# Notebook: fitting a nanobody to a Mut7-C RNAse domain protein

The target is a Mut7-C RNAse domain-containing protein, and the binder is a nanobody of 122 residues. The site poses a mixed chemical problem: a greasy, aromatic-lined hollow lies beside exposed strand backbone and several positively charged side chains. A binder has to fill the first, pair with the second and avoid clashing with the third. Both the structures and the effects on binding described here come from calculation; nothing was measured at the bench.

Target sequence: MGNQAKFIADGMLGKIARWLRLMGYDVEYSKDISDNHLIDRARSSNRVLLTKDFELYRRARLKGVQAVYLRGSCLEEDLAQLARLNYITLKVDLKRTRCPLCNGSLREIGRFEAAKYVSPEIVEVHERFWICSKCGKVYWIGKHWISIQERLHEARKLLSSSNSR

Starting nanobody: QVQLVETGGGLVQAGGSLRLSCAASGNVFGIFRMGWYRQAPGKQRELVAAITRGGYTKYADSVQGRFTISRDNAKNAVYLQMNSLTPEDTAVYFCNARKGSGSFFGDNTDYWGQGTQVTVSS

Here is the predicted structure of the unmutated complex.
């Protein structure tokens, strides 16, 4: 927990970046970042560069940057690969979750505080809310949460199958 | 659902200043980011400056140090102070508000104003 890896994701990896942030990892991401800037930023900030571009991966490695060439055909396979390499644990702990949108820290807030930002209709049906300290977006547990848990379960299954072989 | 009204555009001499204002109205719940984009003829709309509810700011490199964005959260208003203007700043400036759905991985929605012309003469 204290010495967990930090990442920077290639512009193609917006979905992966959001999922890693949900799982509590510090991930830099920008859709419009150039390859050279990615490598320079990864080096200067001591971040693991994530990419599906093999040429970018090779250039990063030649410049001494820690990098992962993601090989999965889907999210679950990419997450399993990162877990197999011991970069991540396939868990969500909402006390450690980072904002999927902007990488900022989240703070849990009560209904009274949430009512300042969230419509009365939503405040009435949800009990727990989180606010991002950086962008100010408010989150709650909605209908997508089951799907999120199912996909993490699939990633864990893929990890276990690979490890037994 | 969200309406954005810009004011403060116009014609100004190079080296001069302008202040743009934008207020959001309608269903403003969920707005967590406001900002300014600009579009010059024949070019794509580009971010100029944005500010979040929490006060975090972002600027285009071309305006860093010359433009200042600020926000009044109670009024759902955003302001852009533009100093040291050059003819390259000539564009239609659009107010933007970004609204979140609230669920993890839910979509965000962008709302746009009609735009206000800024013309910087040499």

Residues are numbered sequentially along each chain, not by an antibody scheme. The target's hollow is lined by Leu22, Leu94, Leu106, Trp130, Tyr139, Trp140 and Trp145. Arg18, Lys134 and Lys137 supply positive charge nearby. In the starting model, the binder's CDR3 put Phe104 into the hollow and Phe105 beside it, against the target's helices. CDR1 and CDR2 covered the strands and loops around Tyr117, Cys135 and Gly136.

## 1. Phenylalanine 105 to tyrosine

Step 1 changed one CDR3 residue, phenylalanine 105 to tyrosine. The swap is predicted to bind better than the start, and it became the baseline. Phe105 had packed on the target's Arg18, Trp19, Leu22, Pro100 and Ile148. Tyr105 kept Trp19 and Ile148, added His144 and formed a hydrogen bond with Ser147. The backbones of the binder's Gly106 and Asp107 also gained hydrogen bonds to target Lys137, while Phe104 lost its contact with Pro100. A likely reason is that tyrosine keeps the aromatic ring and adds a hydroxyl that suits a partly polar helix surface.

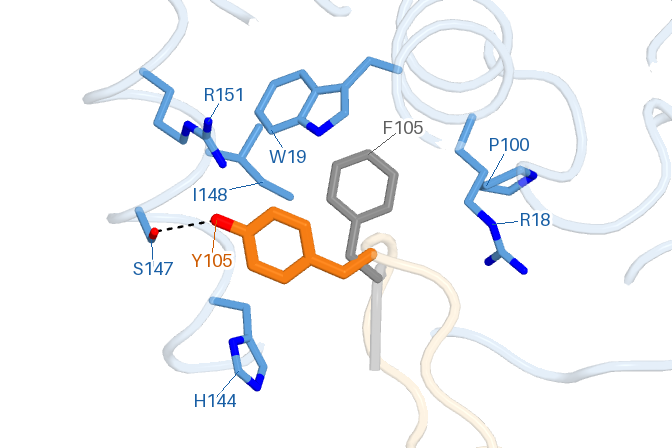
Phenylalanine 105 to tyrosine, shown with target residues Arg18, Trp19, Pro100, His144, Ser147, Ile148 and Arg151. Only one of the repeated predictions is pictured each time, with dashes for its possible hydrogen bonds; the text follows the consensus of the predictions, so the two can differ.

## 2. Phenylalanine 29 to serine, glycine 30 to asparagine, glycine 54 to valine

Step 2 combined two CDR1 swaps, phenylalanine 29 to serine and glycine 30 to asparagine, with glycine 54 to valine in CDR2. The calculation favored the set, which became the new baseline. Phe29 had lain on the target's Val118, Ser119 and Pro120; Ser29 stayed on the first two and bonded to the backbone of Ser119. Asn30 kept the backbone pairing with Tyr117 that Gly30 had made, and its side chain reached Val138, touching it and bonding to its backbone. Val54 packed on Lys134, where Gly54 had made only faint contact. Small polar side chains probably suit the exposed strand backbone here, but the three swaps came together and their shares can't be separated.

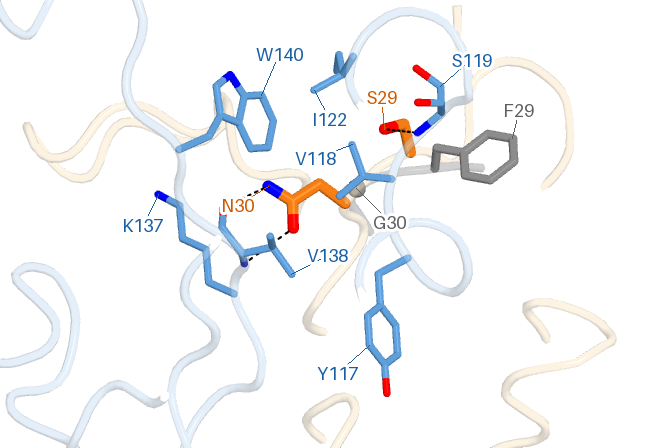
Phenylalanine 29 to serine and glycine 30 to asparagine, with target residues Tyr117, Val118, Ser119, Ile122, Lys137, Val138 and Trp140.

## 3. Glycine 102 to serine

Step 3 took glycine 102, in CDR3, to serine. A large predicted loss followed, and the baseline stayed put. Gly102 had paired backbone to backbone with the target's Trp140; Ser102 only grazed that residue. The damage spread along the loop: Tyr105 lost its hydrogen bonds to Ser147 and to the backbone of Ile148, and the backbone of Gly106 let go of Lys137. Even a small side chain may be too much where the loop runs this close to the target.

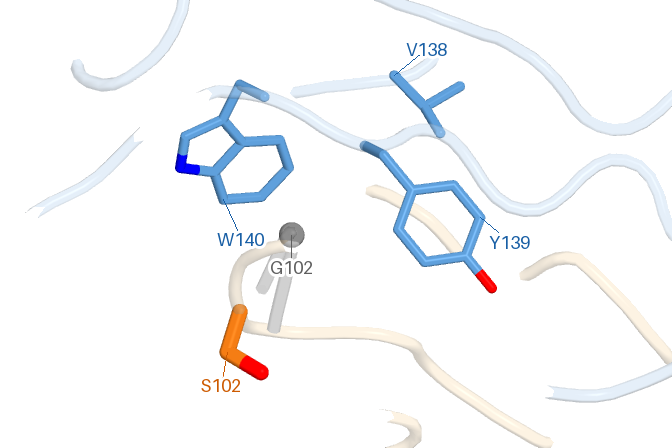
Glycine 102 to serine, with target residues Val138, Tyr139 and Trp140.

## 4. Phenylalanine 32 to isoleucine, threonine 52 to aspartate, phenylalanine 104 to isoleucine

Step 4 made one swap in each CDR: phenylalanine 32 to isoleucine, threonine 52 to aspartate and phenylalanine 104 to isoleucine. The combination is expected to hurt binding badly, so the baseline was kept. In that baseline, Phe32 covered the target's Leu101, Cys135 and Lys137. Thr52 touched Cys135 and bonded to the backbone of Lys134, while Phe104 filled the hollow between Leu22, Leu94, Thr97, Trp130, Tyr139, Trp140 and Trp145. The variant gave no dependable placement, so its new contacts can't be read. Losing two aromatic rings is a plausible cause, though this step can't say which swap mattered most.

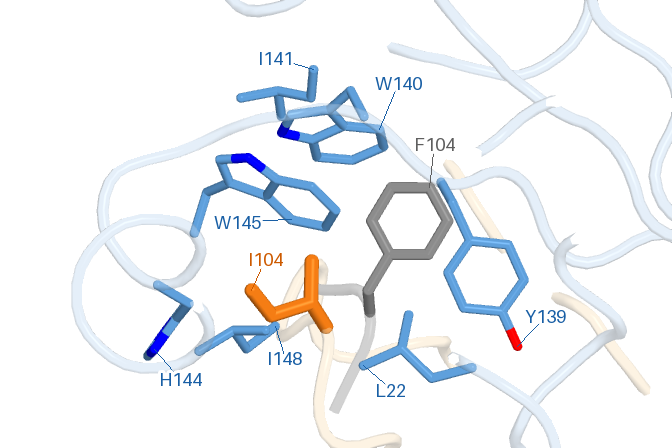
Phenylalanine 104 to isoleucine, the variant laid onto the earlier design's pose, with target residues Leu22, Tyr139, Trp140, Ile141, His144, Trp145 and Ile148.

## 5. Tyrosine 105 to glutamine, glycine 106 to leucine

Step 5 altered two CDR3 neighbors, tyrosine 105 to glutamine and glycine 106 to leucine. Binding is predicted to be far worse, and the baseline did not move. Gln105 still bonded to the target's Ser147 and touched Ile148, but the contacts with Trp19 and His144 and the backbone bond to Arg18 were gone. Leu106 gained contacts with Arg18, Pro100, Leu101 and Tyr139 at the price of its backbone bond to Lys137. Phe104 also lost Trp140, and Asp107 lost its backbone bond to Lys137. Glutamine has no aromatic ring to lay against Trp19, which may be part of the problem; the share due to Leu106 is unknown.

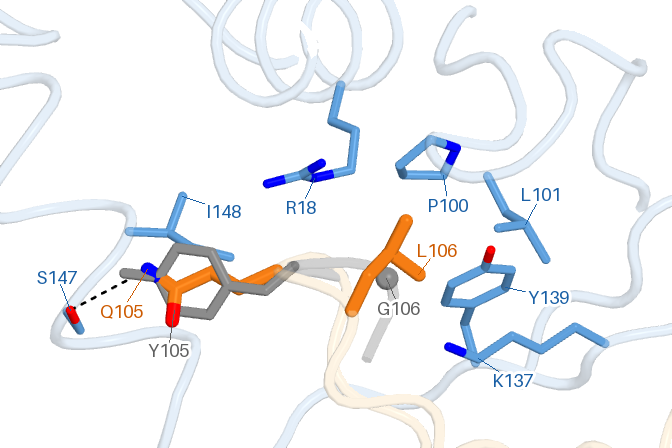
Tyrosine 105 to glutamine and glycine 106 to leucine, with target residues Arg18, Pro100, Leu101, Lys137, Tyr139, Ser147 and Ile148.

## 6. Arginine 53 to valine, serine 101 to threonine

Step 6 paired arginine 53 to valine, in CDR2, with serine 101 to threonine, in CDR3. The calculation saw practically no difference, and the baseline was retained. Arg53 had packed on the target's Tyr117 and bonded to the backbone of Gly136. Val53 gave up that bond but packed on both residues. Nearby, Val54 gained Gly136 while Asn30 lost its packing on Val138. Residue 101 made only faint contact with Lys137 and Trp140 before and after. The lost hydrogen bond and the added nonpolar contact may simply have offset each other.

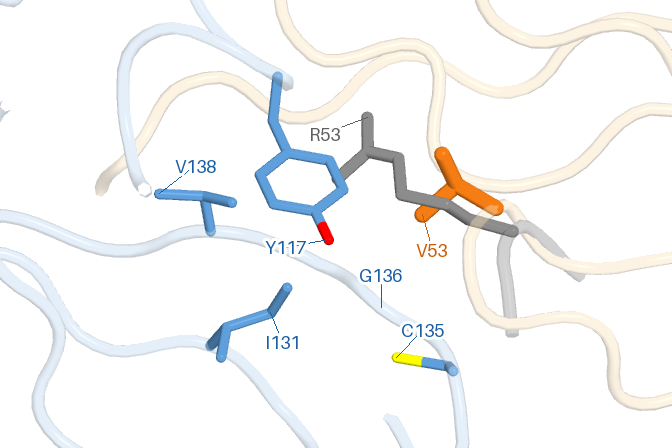
Arginine 53 to valine, with target residues Tyr117, Ile131, Cys135, Gly136 and Val138.

## 7. Threonine 52 to lysine, serine 101 to leucine

Step 7 joined threonine 52 to lysine, in CDR2, with serine 101 to leucine, in CDR3. The pair is predicted to bind worse, so the baseline carried on unchanged. Thr52 had touched the target's Cys135 and bonded to the backbone of Lys134; Lys52 kept only the Cys135 contact. Val54 picked up Cys135 as well. Leu101, though larger and greasier than serine, still made only slight contact with Lys137 and Trp140. Placing a positive charge near the target's Lys134 was probably unhelpful, but Leu101 may share the blame.

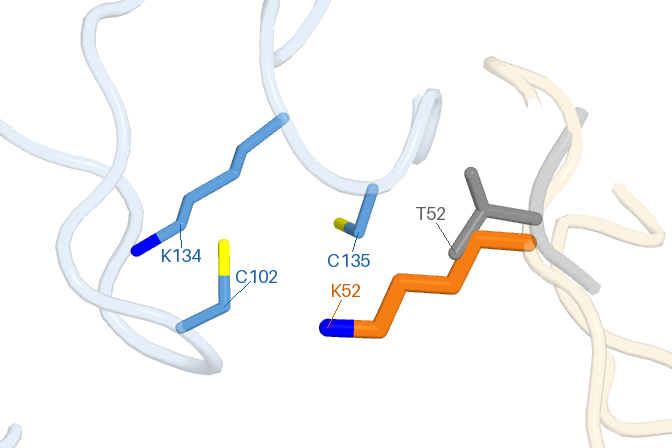
Threonine 52 to lysine, with target residues Cys102, Lys134 and Cys135.

## 8. Phenylalanine 32 to threonine, glycine 102 to glutamine, tyrosine 105 to aspartate

Step 8 brought together phenylalanine 32 to threonine in CDR1 and, in CDR3, glycine 102 to glutamine and tyrosine 105 to aspartate. The set was strongly disfavored by the calculation, leaving the baseline in place. The residues replaced had covered Leu101, Cys135 and Lys137 (Phe32), paired with the backbone of Trp140 (Gly102), and reached Trp19, His144, Ser147 and Ile148 (Tyr105), all on the target. No trustworthy placement came out for the variant, so its contacts explain nothing directly. Two aromatic rings were lost and a side chain was added at 102, where serine alone had already been costly; any of these could have contributed.

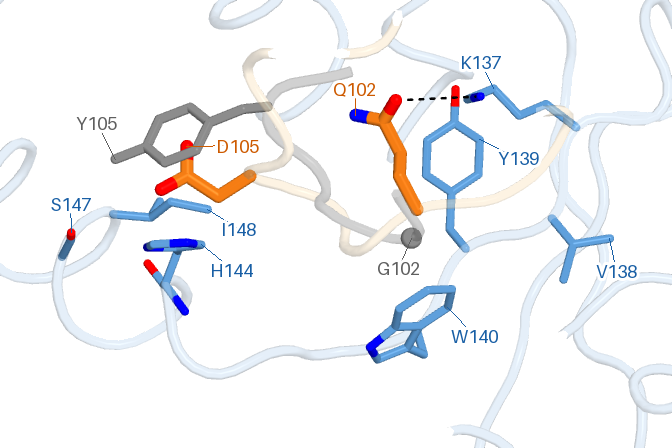
Tyrosine 105 to aspartate and glycine 102 to glutamine, with target residues Lys137, Val138, Tyr139, Trp140, His144, Ser147 and Ile148.

## 9. Arginine 53 to isoleucine, tyrosine 56 to serine

Step 9 made two CDR2 swaps, arginine 53 to isoleucine and tyrosine 56 to serine. Together they are predicted to improve binding, and they entered the baseline. Ile53 packed on the target's Tyr117 and Gly136, without Arg53's bond to the Gly136 backbone. Tyr56 had packed on Lys134; Ser56 scarcely met it. Val54 moved its packing from Lys134 to Gly136, and the backbone of Gly106 gained a bond to Arg18, while Tyr105 lost its bond to the backbone of Ile148. A greasy residue at 53 may suit the face of Tyr117, yet valine there had brought no clear gain, so the contacts explain this result only in part.

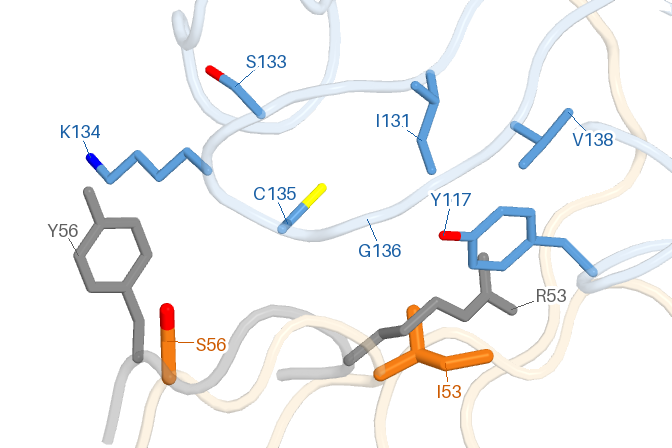
Arginine 53 to isoleucine and tyrosine 56 to serine, with target residues Tyr117, Ile131, Ser133, Lys134, Cys135, Gly136 and Val138.

## 10. Phenylalanine 104 to aspartate

Step 10 tested phenylalanine 104 to aspartate alone, in CDR3. A severe loss is predicted, and the baseline held. Phe104 had filled the target's hollow, touching Leu22, Leu94, Thr97, Trp130, Tyr139, Trp140 and Trp145. Asp104 came only loosely near Lys137 and His144. Tyr105 gained Leu22 but lost its bond to Ser147, Ser103 lost His144, and the backbone of Gly106 lost Arg18. A small, charged side chain is most likely a poor replacement for a ring in such greasy surroundings.

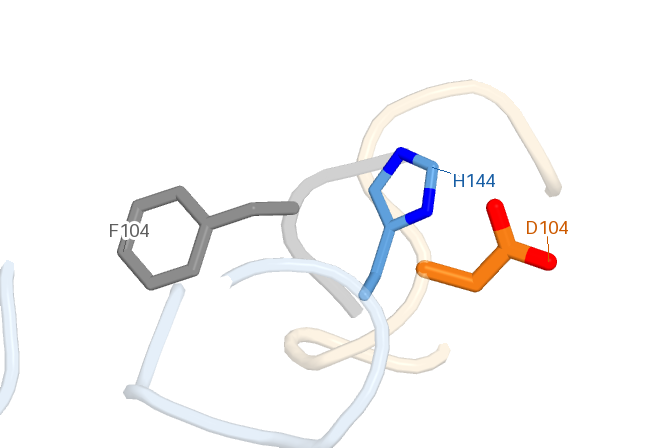
Phenylalanine 104 to aspartate, the old binder laid onto the new pose, with target residue His144.

## 11. Glycine 102 to tyrosine

Step 11 returned to CDR3 with glycine 102 to tyrosine. It is expected to weaken binding greatly, so the baseline remained. Tyr102 packed on the target's Trp140, but the backbone pairing Gly102 had made with that residue disappeared. Further off, Ser29 lost its bond to the backbone of Ser119, Asn30 lost Val118, and the backbone of Gly106 lost Lys137. The new aromatic contact evidently did not pay for the disruption; as with serine, lack of room for a side chain is the likeliest reading.

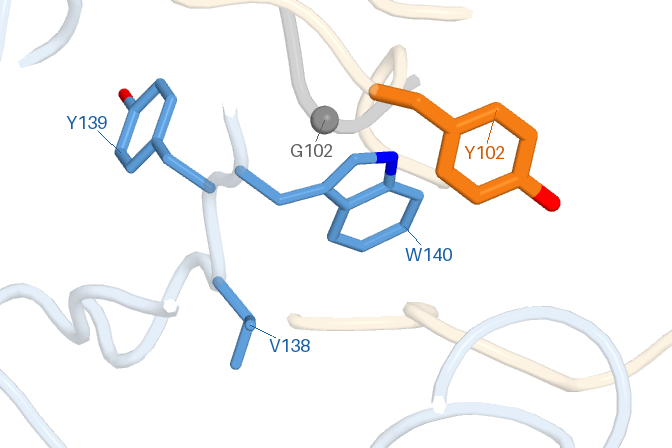
Glycine 102 to tyrosine, with target residues Val138, Tyr139 and Trp140.

## 12. Isoleucine 53 to histidine

Step 12 changed isoleucine 53, in CDR2, to histidine. The prediction is a plain loss, and the baseline kept its isoleucine. His53 still packed on the target's Tyr117 and Gly136, and it even gained a hydrogen bond to the backbone of Gly136. Counting contacts would therefore have suggested the opposite result. Histidine is more polar than isoleucine, and that may cost more here than the extra bond returns.

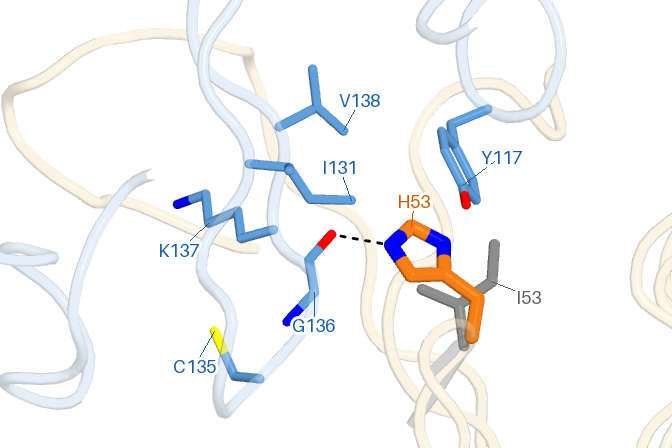
Isoleucine 53 to histidine, with target residues Tyr117, Ile131, Cys135, Gly136, Lys137 and Val138.

## 13. Tyrosine 105 to histidine

Step 13 put histidine in place of tyrosine 105, in CDR3. The predicted binding was about level, and the baseline was left as it was. His105 kept the hydrogen bond to the target's Ser147 and the packing on Ile148, but lost Trp19 and His144. Histidine is also an aromatic ring that can hydrogen-bond, which may be why it stands in for tyrosine so nearly.

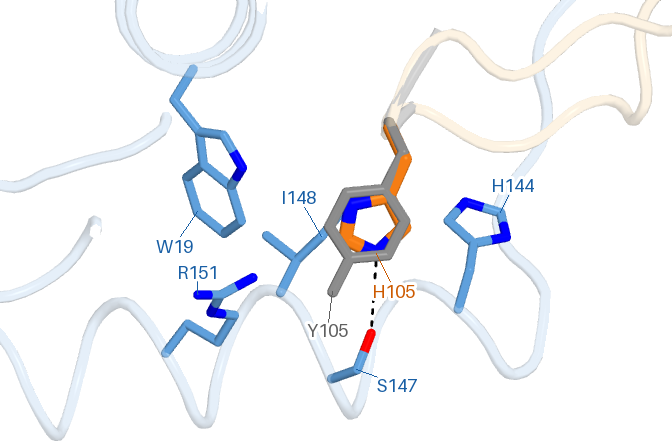
Tyrosine 105 to histidine, with target residues Trp19, His144, Ser147, Ile148 and Arg151.

## 14. Serine 29 to asparagine, phenylalanine 104 to aspartate, aspartate 107 to glycine

Step 14 combined serine 29 to asparagine in CDR1 with phenylalanine 104 to aspartate and aspartate 107 to glycine in CDR3. Binding is predicted to suffer heavily, and the baseline stood. Asp104 this time bonded to the backbones of the target's His144 and Trp145, yet the hollow's greasy contacts were gone. Asn29 kept Val118 but lost Ser119, and Gly107 lost the backbone bond to Lys137. Aspartate at 104 had been just as harmful alone, so it could account for the result; the other two swaps can't be judged from this step.

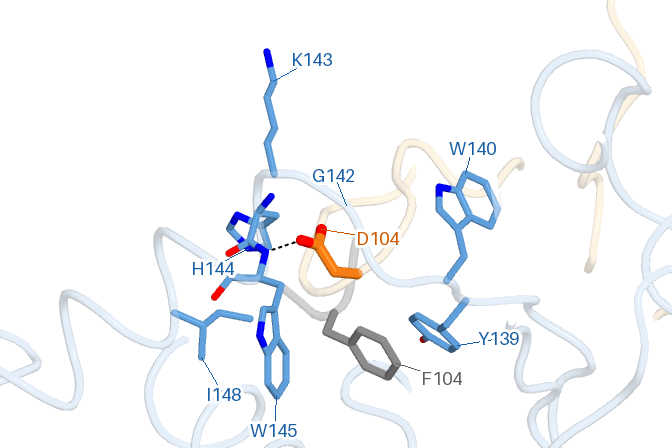
Phenylalanine 104 to aspartate, with target residues Tyr139, Trp140, Gly142, Lys143, His144, Trp145 and Ile148.

## 15. Phenylalanine 104 to histidine

Step 15 replaced phenylalanine 104, in CDR3, with histidine. The calculation strongly disfavored it, and the baseline was not changed. His104 touched the target's Leu22, Tyr139 and His144, but gave up Leu94, Thr97, Trp130, Trp140 and Trp145. The backbone of Gly106 also lost its bond to Arg18. Histidine is aromatic but smaller and more polar than phenylalanine, so it probably fills this hollow poorly.

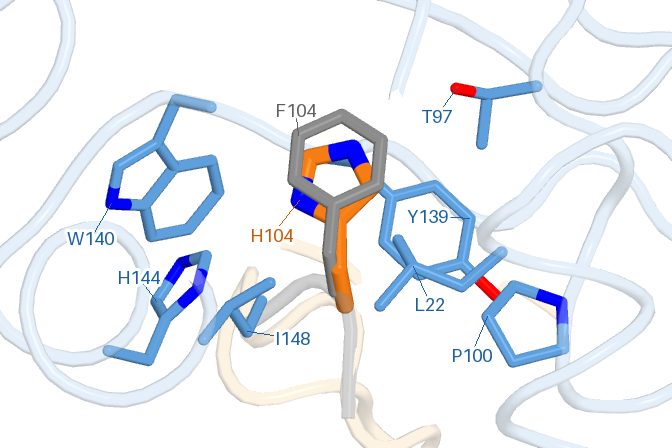
Phenylalanine 104 to histidine, with target residues Leu22, Thr97, Pro100, Tyr139, Trp140, His144 and Ile148.

## The final design

The best design was the baseline set at step 9. It carries Ser29, Asn30, Ile53, Val54, Ser56 and Tyr105, and is predicted to bind far better than the start.

Final nanobody: QVQLVETGGGLVQAGGSLRLSCAASGNVSNIFRMGWYRQAPGKQRELVAAITIVGSTKYADSVQGRFTISRDNAKNAVYLQMNSLTPEDTAVYFCNARKGSGSFYGDNTDYWGQGTQVTVSS

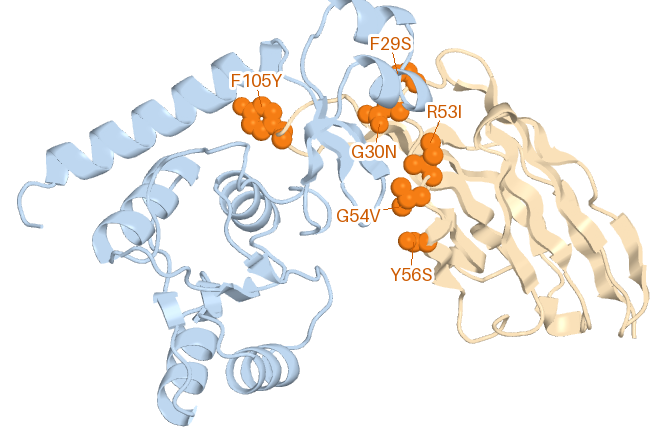
The whole final complex, target pale blue and binder pale orange, with the side chains that differ from the start as orange spheres.

## What this target wants from a binder

The predictions favor a CDR3 anchored by phenylalanine at 104. The target's hollow wants a large, nonpolar ring: aspartate and histidine each failed badly there alone, and isoleucine failed in company. Position 105 favors an aromatic ring that can also hydrogen-bond to Ser147. Tyrosine improved on phenylalanine and histidine came out level, while glutamine and aspartate appeared only in failing combinations. Position 102 should stay glycine, since serine and tyrosine were each very costly alone.

Around the strands the advice is softer. Serine at 29, asparagine at 30 and valine at 54 were favored as a set. Isoleucine at 53 was favored alongside serine at 56, and histidine at 53 was worse on its own. Phenylalanine 32 and threonine 52 are best left alone: every set that changed them lost, though none tested them singly. Above all, the predictions advise against trading the ring in the hollow for charge or polarity, and against counting a new contact as a gain when it costs the backbone pairing at 102.